Client: The target is a phage protein, possibly just one domain of it: MTRVNKTVNNLKRVWQQLDDASGAVYNALENLAQMTDLDQKIKRQVDMIDVTRIDGLKQEIEEMIKEKGGNVND

The starting minibinder is: SPLEILKSMIENILDEIEDQIDKLEDQVKKIPDNNDDMFKQIDKLRDIIDQLYDFVDKLDDVIDSFAGVTGSRKRRRKRRRRRRRRLLQ

How does it sit?

Consultant: All structures and outcomes here are computed, with binding effects predicted from modelled interfaces rather than measured. Two binder helices lie along a largely helical site. On the first, Leu6, Ile17 and Leu24 meet target Ile61, Ile54 and Val46, while Glu16 forms a salt bridge with target Arg53. On the second, Leu45, Ile48 and Leu52 cover a nonpolar strip from target Ala21 to Leu29.

Client: Taking that as the reference, characterise the effect of Ile31Gln/Phe55Tyr/Lys74Ala.

Consultant: Favourable: predicted binding improves, and this becomes the reference. Binder position 31, in the loop, still touches target Ile42, and 55, on the second helix, still meets target Val14 and Gln17. Position 74 has no lasting contact either way. Elsewhere, binder Leu3 gains target Leu11 and binder Met9 gains target Glu60, but the changed residues' own contacts don't explain the improvement.

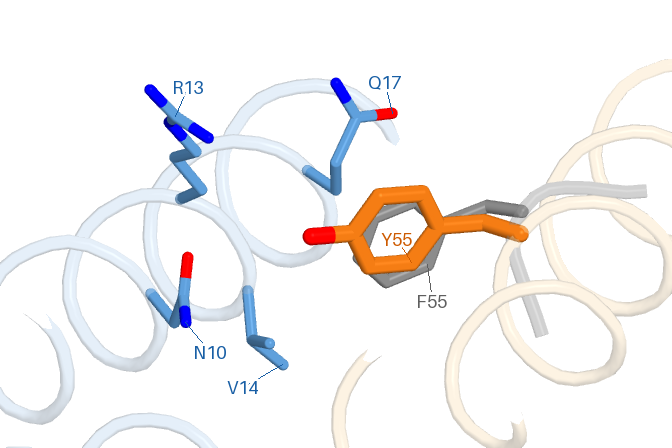
Phe55Tyr, with the old side chain gray, the new one orange, and target Asn10, Arg13, Val14 and Gln17 blue. Dashes in these pictures mark polar contacts in a single prediction; the discussion ignores those that don't recur across predictions.

Client: Does Gln20Ser/Gln31Glu hurt binding?

Consultant: Yes, it is predicted to hurt badly, and the binder can no longer be placed reliably. In the reference, first-helix Gln20 hydrogen-bonds to the target backbone at Met48 and Asp50. Serine may be too short for that, but the new loop charge could also matter.

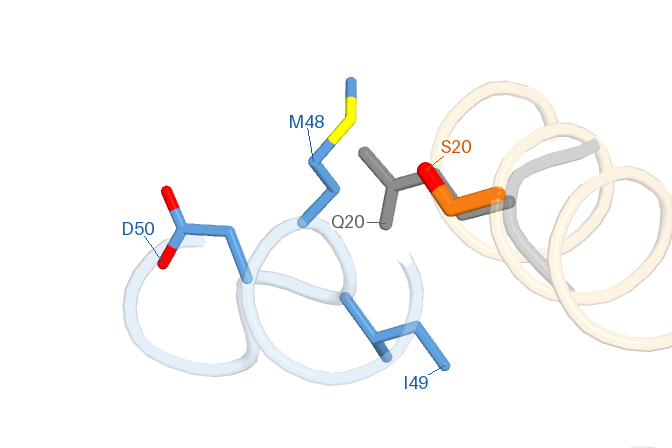
Gln20Ser with target Met48, Ile49 and Asp50.

Client: What happens to affinity with Ile17Met/Met38Leu/Tyr55Asn?

Consultant: Predicted affinity falls. On the binder's second helix, Met38 spans target Leu32, Met35 and Ile42, whereas leucine reaches only Met35. Binder Asn55 hydrogen-bonds to target Gln17 but gives up Val14, and position 17 keeps target Ile54. Reduced nonpolar coverage is a plausible cause.

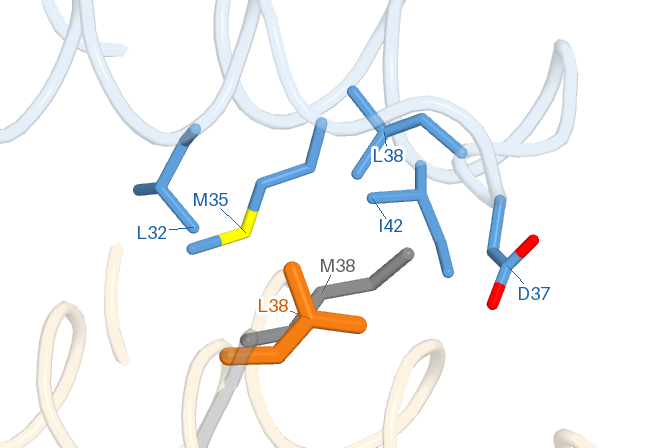
Met38Leu with target Leu32, Met35 and Ile42.

Client: Explain briefly how Gln27Leu/Tyr55Gln changes binding.

Consultant: It boosts modelled binding and becomes the reference. On the first helix, Gln27 only grazes target Lys41, Ile42 and Gln45; leucine settles against them, probably suiting their hydrocarbon portions. Binder Gln55 keeps target Gln17 and trades Val14 for hydrogen bonding to Arg13. Either change could be responsible.

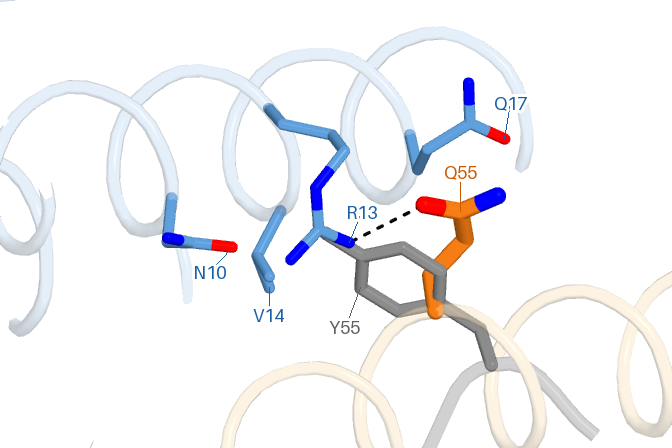
Tyr55Gln with target Asn10, Arg13, Val14 and Gln17.

Client: How would binding shift with Met9Arg/Ile13Thr?

Consultant: It is predicted to strengthen, so both first-helix changes join the reference. Binder Met9 merely rests against target Glu60, while arginine offers an opposite charge and forms a salt bridge. Binder Thr13 retains isoleucine's contacts with target Arg53 and Leu57. The bridge is the likelier explanation, though this round doesn't isolate it.

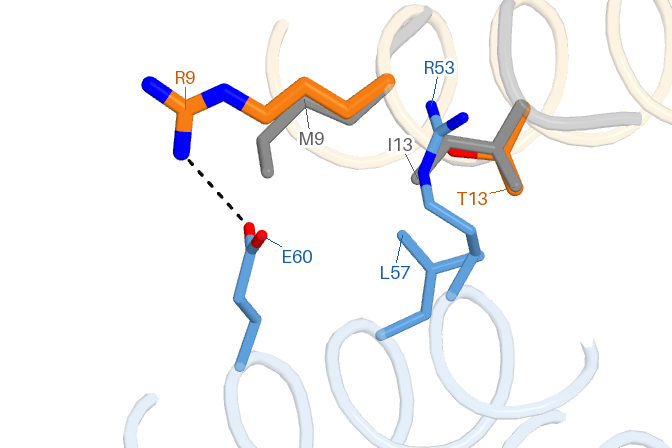
Met9Arg/Ile13Thr with target Arg53, Leu57 and Glu60.

Client: Hypothetically, would Leu24Tyr/Asn35Asp make binding worse or better?

Consultant: Far worse, by prediction, with no dependable pose. Binder Leu24 sits against target Gln45 and Val46, where a tyrosine ring may be too bulky. Asn35, in the binder's loop, has no consistent partner, so suspicion falls more on position 24.

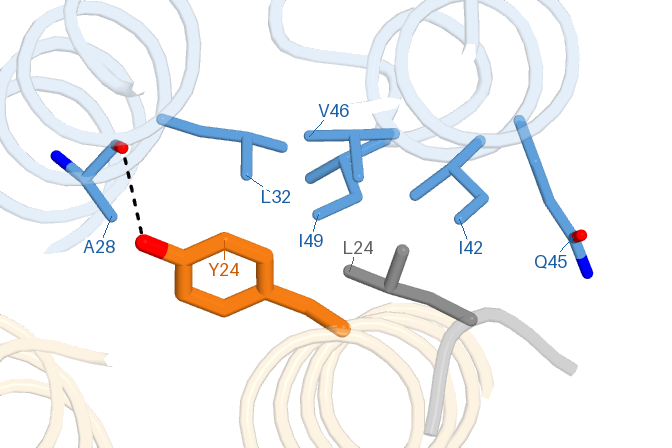
Leu24Tyr with target Ile42, Gln45, Val46 and Ile49.

Client: How would you characterise Gln20Asn/Ile21Tyr?

Consultant: Very unfavourable: computed binding suffers greatly. Binder Asn20 keeps a backbone hydrogen bond with target Gln45, while its other bonding moves from that residue to the target backbone at Met48. Neighbouring position 21 only brushes target Ile49 either way. These modest differences don't explain so large a loss.

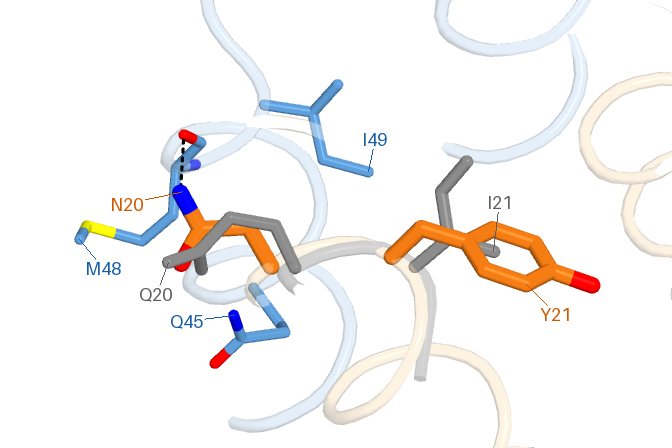
Gln20Asn/Ile21Tyr with target Gln45, Met48 and Ile49.

Client: Does Leu6Asn/Asp37Glu/Phe66Leu hurt binding?

Consultant: Yes, the predicted damage is large. Binder Leu6 lies against target Ile61 and Met64; asparagine keeps Met64 but exchanges Ile61 for Glu60. A polar amide probably suits this greasy patch poorly. Binder position 37 still meets target Met35, and position 66 goes from no regular contact to skimming target Arg3 and Lys68.

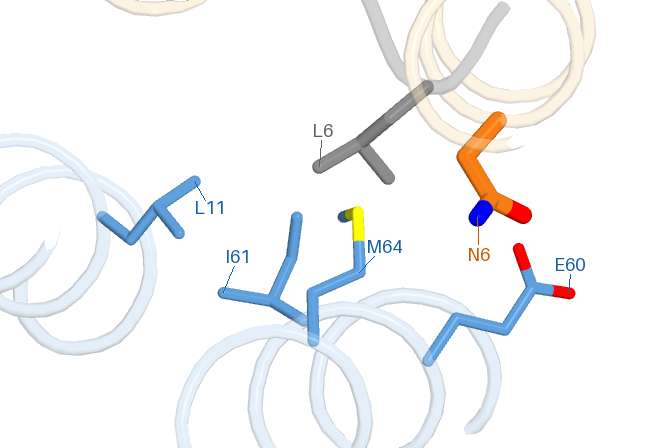
Leu6Asn with target Leu11, Glu60, Ile61 and Met64.

Client: What happens to affinity when Gln20Lys/Gln41Glu is introduced?

Consultant: Modelled affinity falls sharply. Binder Lys20 retains the backbone hydrogen bond with target Gln45 but brings a positive charge near target Arg53, suggesting repulsion. On the second helix, Glu41 preserves glutamine's hydrogen bond to target Asn31 and contact with Leu32, though its charge could carry a cost too.

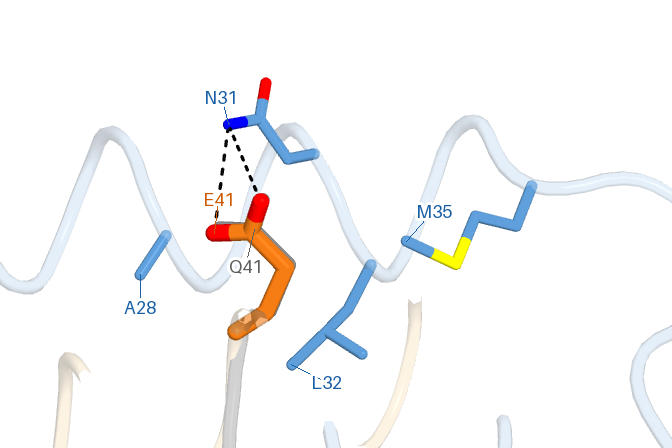
Gln41Glu with target Ala28, Asn31, Leu32 and Met35.

Client: How does Gln55Glu/Val62Ala/Phe66Tyr change binding?

Consultant: It erodes predicted binding. Late in the second helix, Val62 touches target Lys6, Thr7 and Asn10, while alanine scarcely reaches Asn10. That loss may outweigh the wider contact at binder position 55, where glutamate adds target Arg13 and Val14 to Gln17. Position 66 remains without a steady partner.

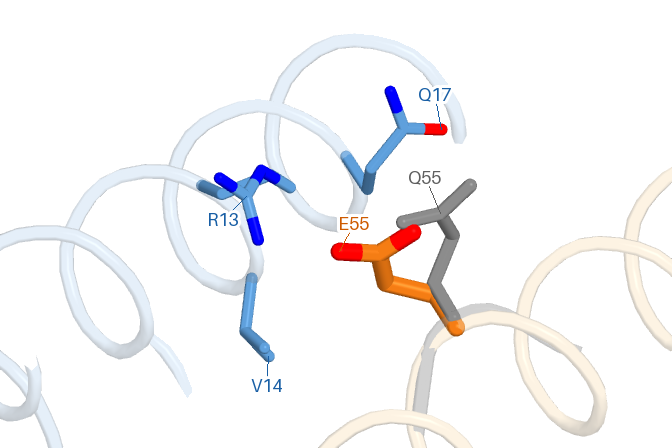
Gln55Glu with target Arg13, Val14 and Gln17.

Client: How would binding shift if the binder took on Glu16Asp/Asn35Tyr/Phe66Asn?

Consultant: It would be expected to weaken. Binder Asp16 keeps the salt bridge to target Arg53, Tyr35 makes only glancing contact with target Asp37, and position 66 stays disengaged. Binder Val62 loses target Asn10, but the contacts offer no clear cause.

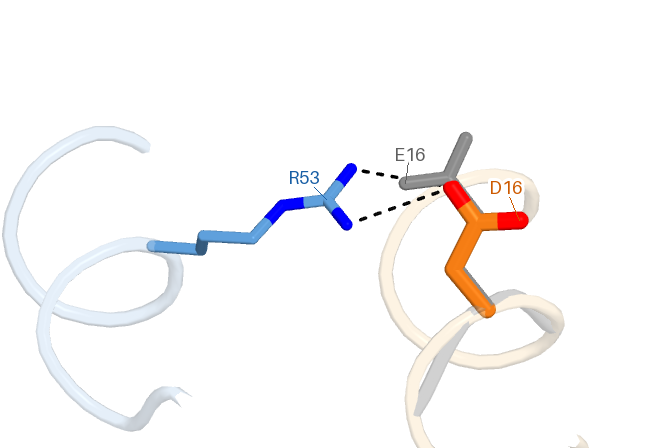
Glu16Asp with target Arg53.

Client: Would Gln20Glu/Met38Ala/Leu45Met make binding worse or better?

Consultant: Better, as predicted for this round, making it the new reference. Binder Glu20 keeps the backbone hydrogen bond with target Gln45 and gains a salt bridge to target Arg53, the charge that lysine faced unfavourably. Binder Met45 covers target Val25, Ala28 and Leu29 as leucine does, while Ala38 largely lets go of target Leu32 and Met35. Binder Gln31 also gains a hydrogen bond to the target backbone at Asp37. Charge pairing plausibly helps, but the credit can't be divided.

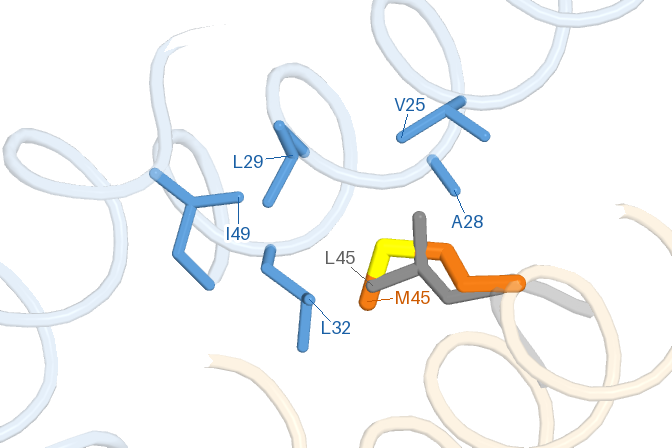
Leu45Met with target Val25, Ala28, Leu29, Leu32 and Ile49.

Client: Characterise the effect of Leu24Arg/Asp37Gly/Asp61Ala.

Consultant: Strongly unfavourable: predicted binding suffers and the binder sits differently. Its Leu24 contacts target Gln45, Val46 and Ile49, whereas arginine finds no stable partner. Binder Gly37 loses target Met35, and Ala61 loses a faint contact with target Lys6. As with tyrosine, a larger, more polar residue at 24 may not fit; glycine could also loosen the second helix.

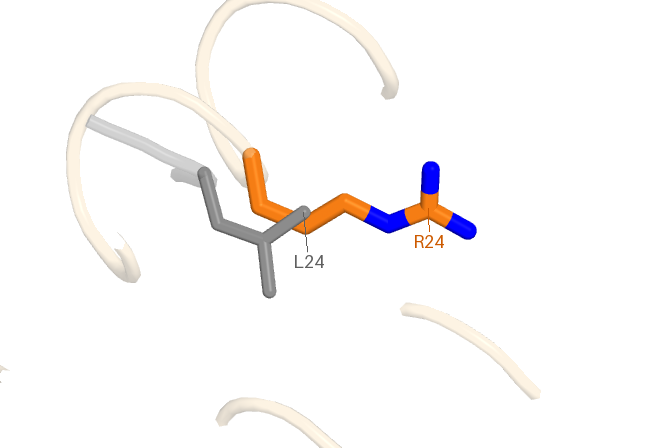
Leu24Arg, with the old binder laid onto the new pose.

Client: Does Ile17Val/Leu27Val hurt binding?

Consultant: Yes, it hurts computed binding. Both first-helix side chains shrink: Val17 loses target Ile54 and hardly reaches Arg53, while Val27 keeps target Lys41 and Ile42 but loses Gln45. Binder Glu20 also loses its backbone hydrogen bond with target Gln45. Reach seems to matter as well as hydrophobicity.

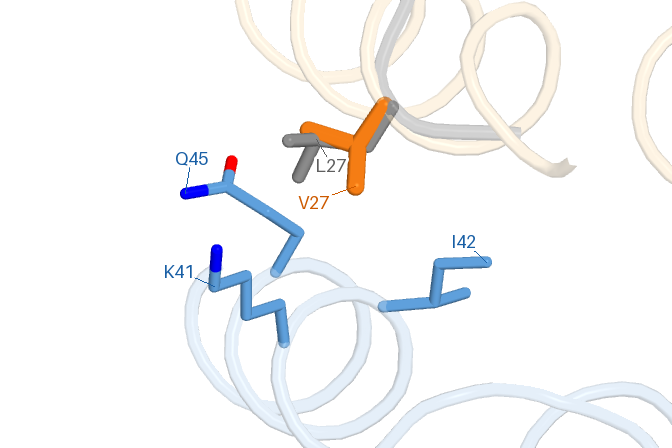
Leu27Val with target Lys41, Ile42 and Gln45.

Client: What happens to affinity with Pro2Val/Leu6Phe/Gln31Ile?

Consultant: Predicted affinity drops steeply. Isoleucine at binder position 31 keeps target Ile42 but loses Leu38, Asp39 and the hydrogen bond to the Asp37 backbone, which its side chain cannot make. Binder Phe6 adds target Glu60 to leucine's contacts, and position 2 stays marginal. The lost loop contacts are a reasonable suspect, though the ring's bulk may contribute.

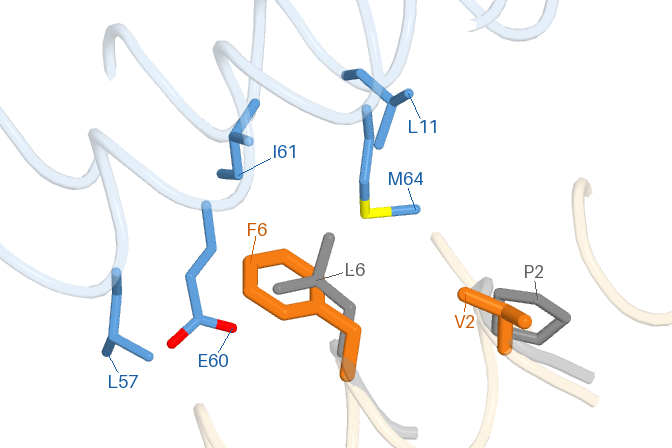
Pro2Val/Leu6Phe with target Leu57, Glu60, Ile61 and Met64.

Client: Explain briefly what Glu20Ile/Gln31Leu does to binding.

Consultant: It severely erodes modelled binding, and the pose shifts. Binder Ile20 keeps target Ile49 but forfeits the Arg53 bridge and Gln45 hydrogen bond. Binder Leu31 leaves target Asp37, Leu38, Asp39 and Ile42 for Met35. The polar residues may hold the binder in register, since its Leu24 and Leu27 lose contacts too.

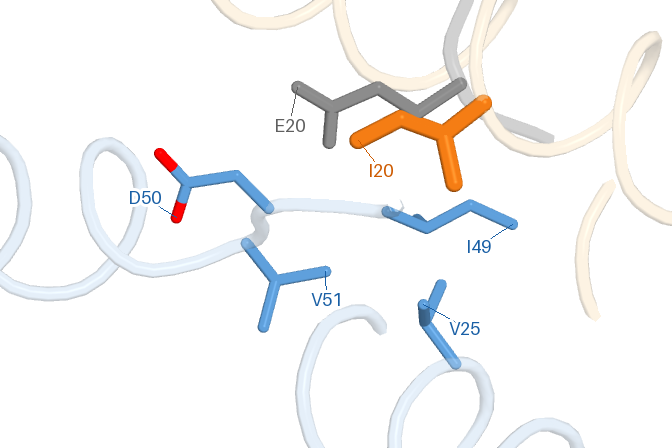
Glu20Ile with target Val25, Ile49, Asp50 and Val51, the old binder laid onto the new pose.

Client: How would binding shift with Leu6Arg/Lys58Gly?

Consultant: It is predicted to weaken. Binder Arg6 forms salt bridges with target Glu60 and Glu67 but, like asparagine, loses Ile61. On the second helix, Gly58 gives up lysine's contact with target Arg13, and binder Gln55 stops hydrogen-bonding there. The new bridges apparently don't repay those losses.

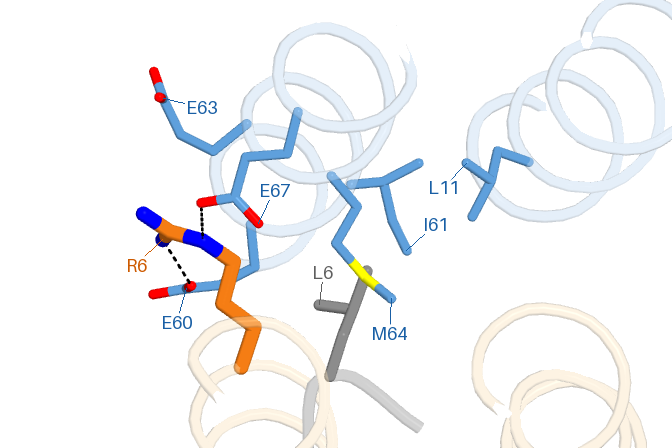
Leu6Arg with target Glu60, Ile61, Glu63, Met64 and Glu67.

Client: Hypothetically, is Ile10Ala/Asn35His/Ile48Ala worse for binding or better?

Consultant: Worse, in the predictions. Binder Ile48 covers target Ala21, Ala24 and Val25, but alanine reaches only Ala21; such small target residues probably need a substantial partner. Binder Ala10 keeps target Leu57, and His35 keeps a hydrogen bond to target Asp37 while adding Leu38. Binder Gln55 and Lys58 also lose target Arg13, another possible cost.

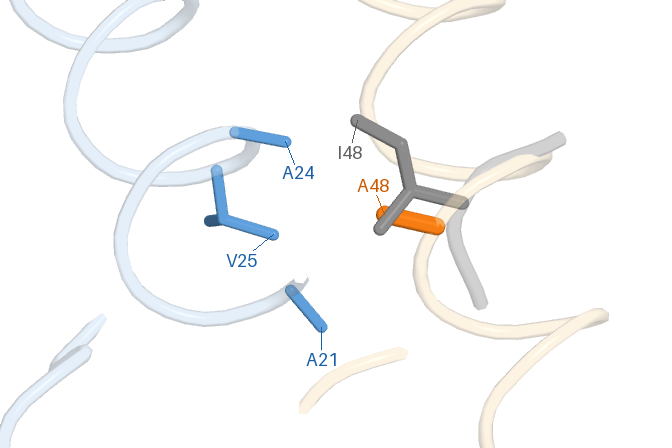
Ile48Ala with target Ala21, Ala24 and Val25.

Client: Characterise the effect of Gln31Glu/Leu52Lys.

Consultant: Unfavourable: expected binding suffers. Binder Glu31 loses glutamine's hydrogen bond to the target backbone and puts a negative charge near target Asp39. Binder Lys52 hydrogen-bonds to target Gln17 but loses leucine's contact with target Leu18. Repulsion and poorer nonpolar packing could both contribute.

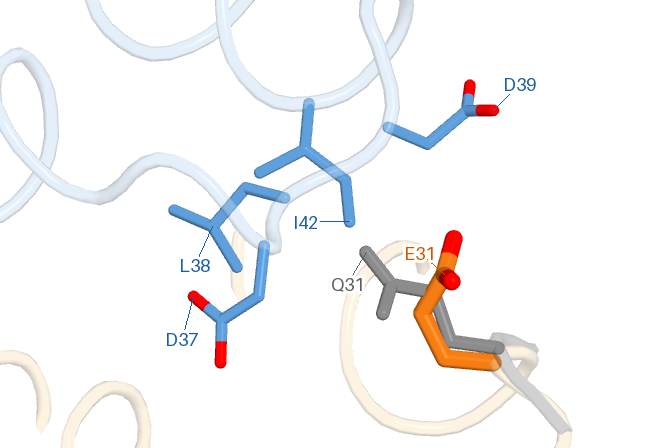
Gln31Glu with target Asp37, Leu38, Asp39 and Ile42.

Client: Which design comes out best overall?

Consultant: The reference established by Gln20Glu/Met38Ala/Leu45Met, which is predicted to bind far better than the start. Altogether it carries Met9Arg/Ile13Thr/Gln20Glu/Gln27Leu/Ile31Gln/Met38Ala/Leu45Met/Phe55Gln/Lys74Ala.

Its sequence is: SPLEILKSRIENTLDEIEDEIDKLEDLVKKQPDNNDDAFKQIDKMRDIIDQLYDQVDKLDDVIDSFAGVTGSRARRRKRRRRRRRRLLQ

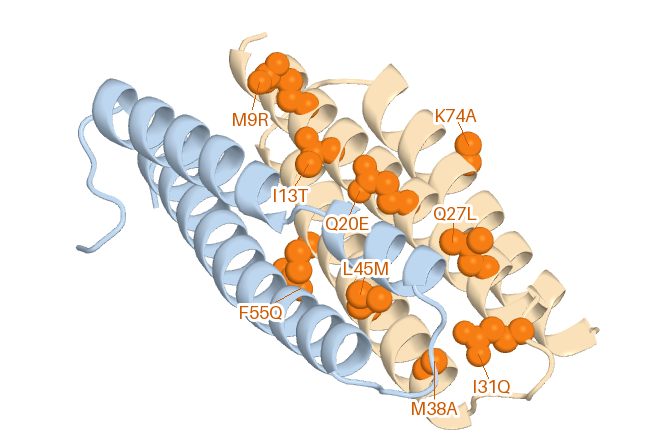
The final complex, with the target pale blue, the binder pale orange and side chains that differ from the start as orange spheres.

Client: What does this target want from a binder?

Consultant: Since changes come in groups, each preference is an inference. The predictions favor medium-sized nonpolar side chains along both binder helices: leucine at 6, 24, 27 and 52, isoleucine at 17 and 48, methionine or leucine at 45, and valine at 62.

Around these, they favor matched charges, with binder Arg9 facing target Glu60 and binder Glu16 and Glu20 facing target Arg53. Glutamine suits binder position 31, where it can hydrogen-bond to the target's loop backbone, and 55, where it can reach target Arg13.

They disfavor designs that shrink binder positions 17, 27, 48 or 62, put aromatic or polar residues at 6 or 24, or place lysine at 52. The same goes for short, nonpolar or positive side chains at 20, and nonpolar or negative ones at 31.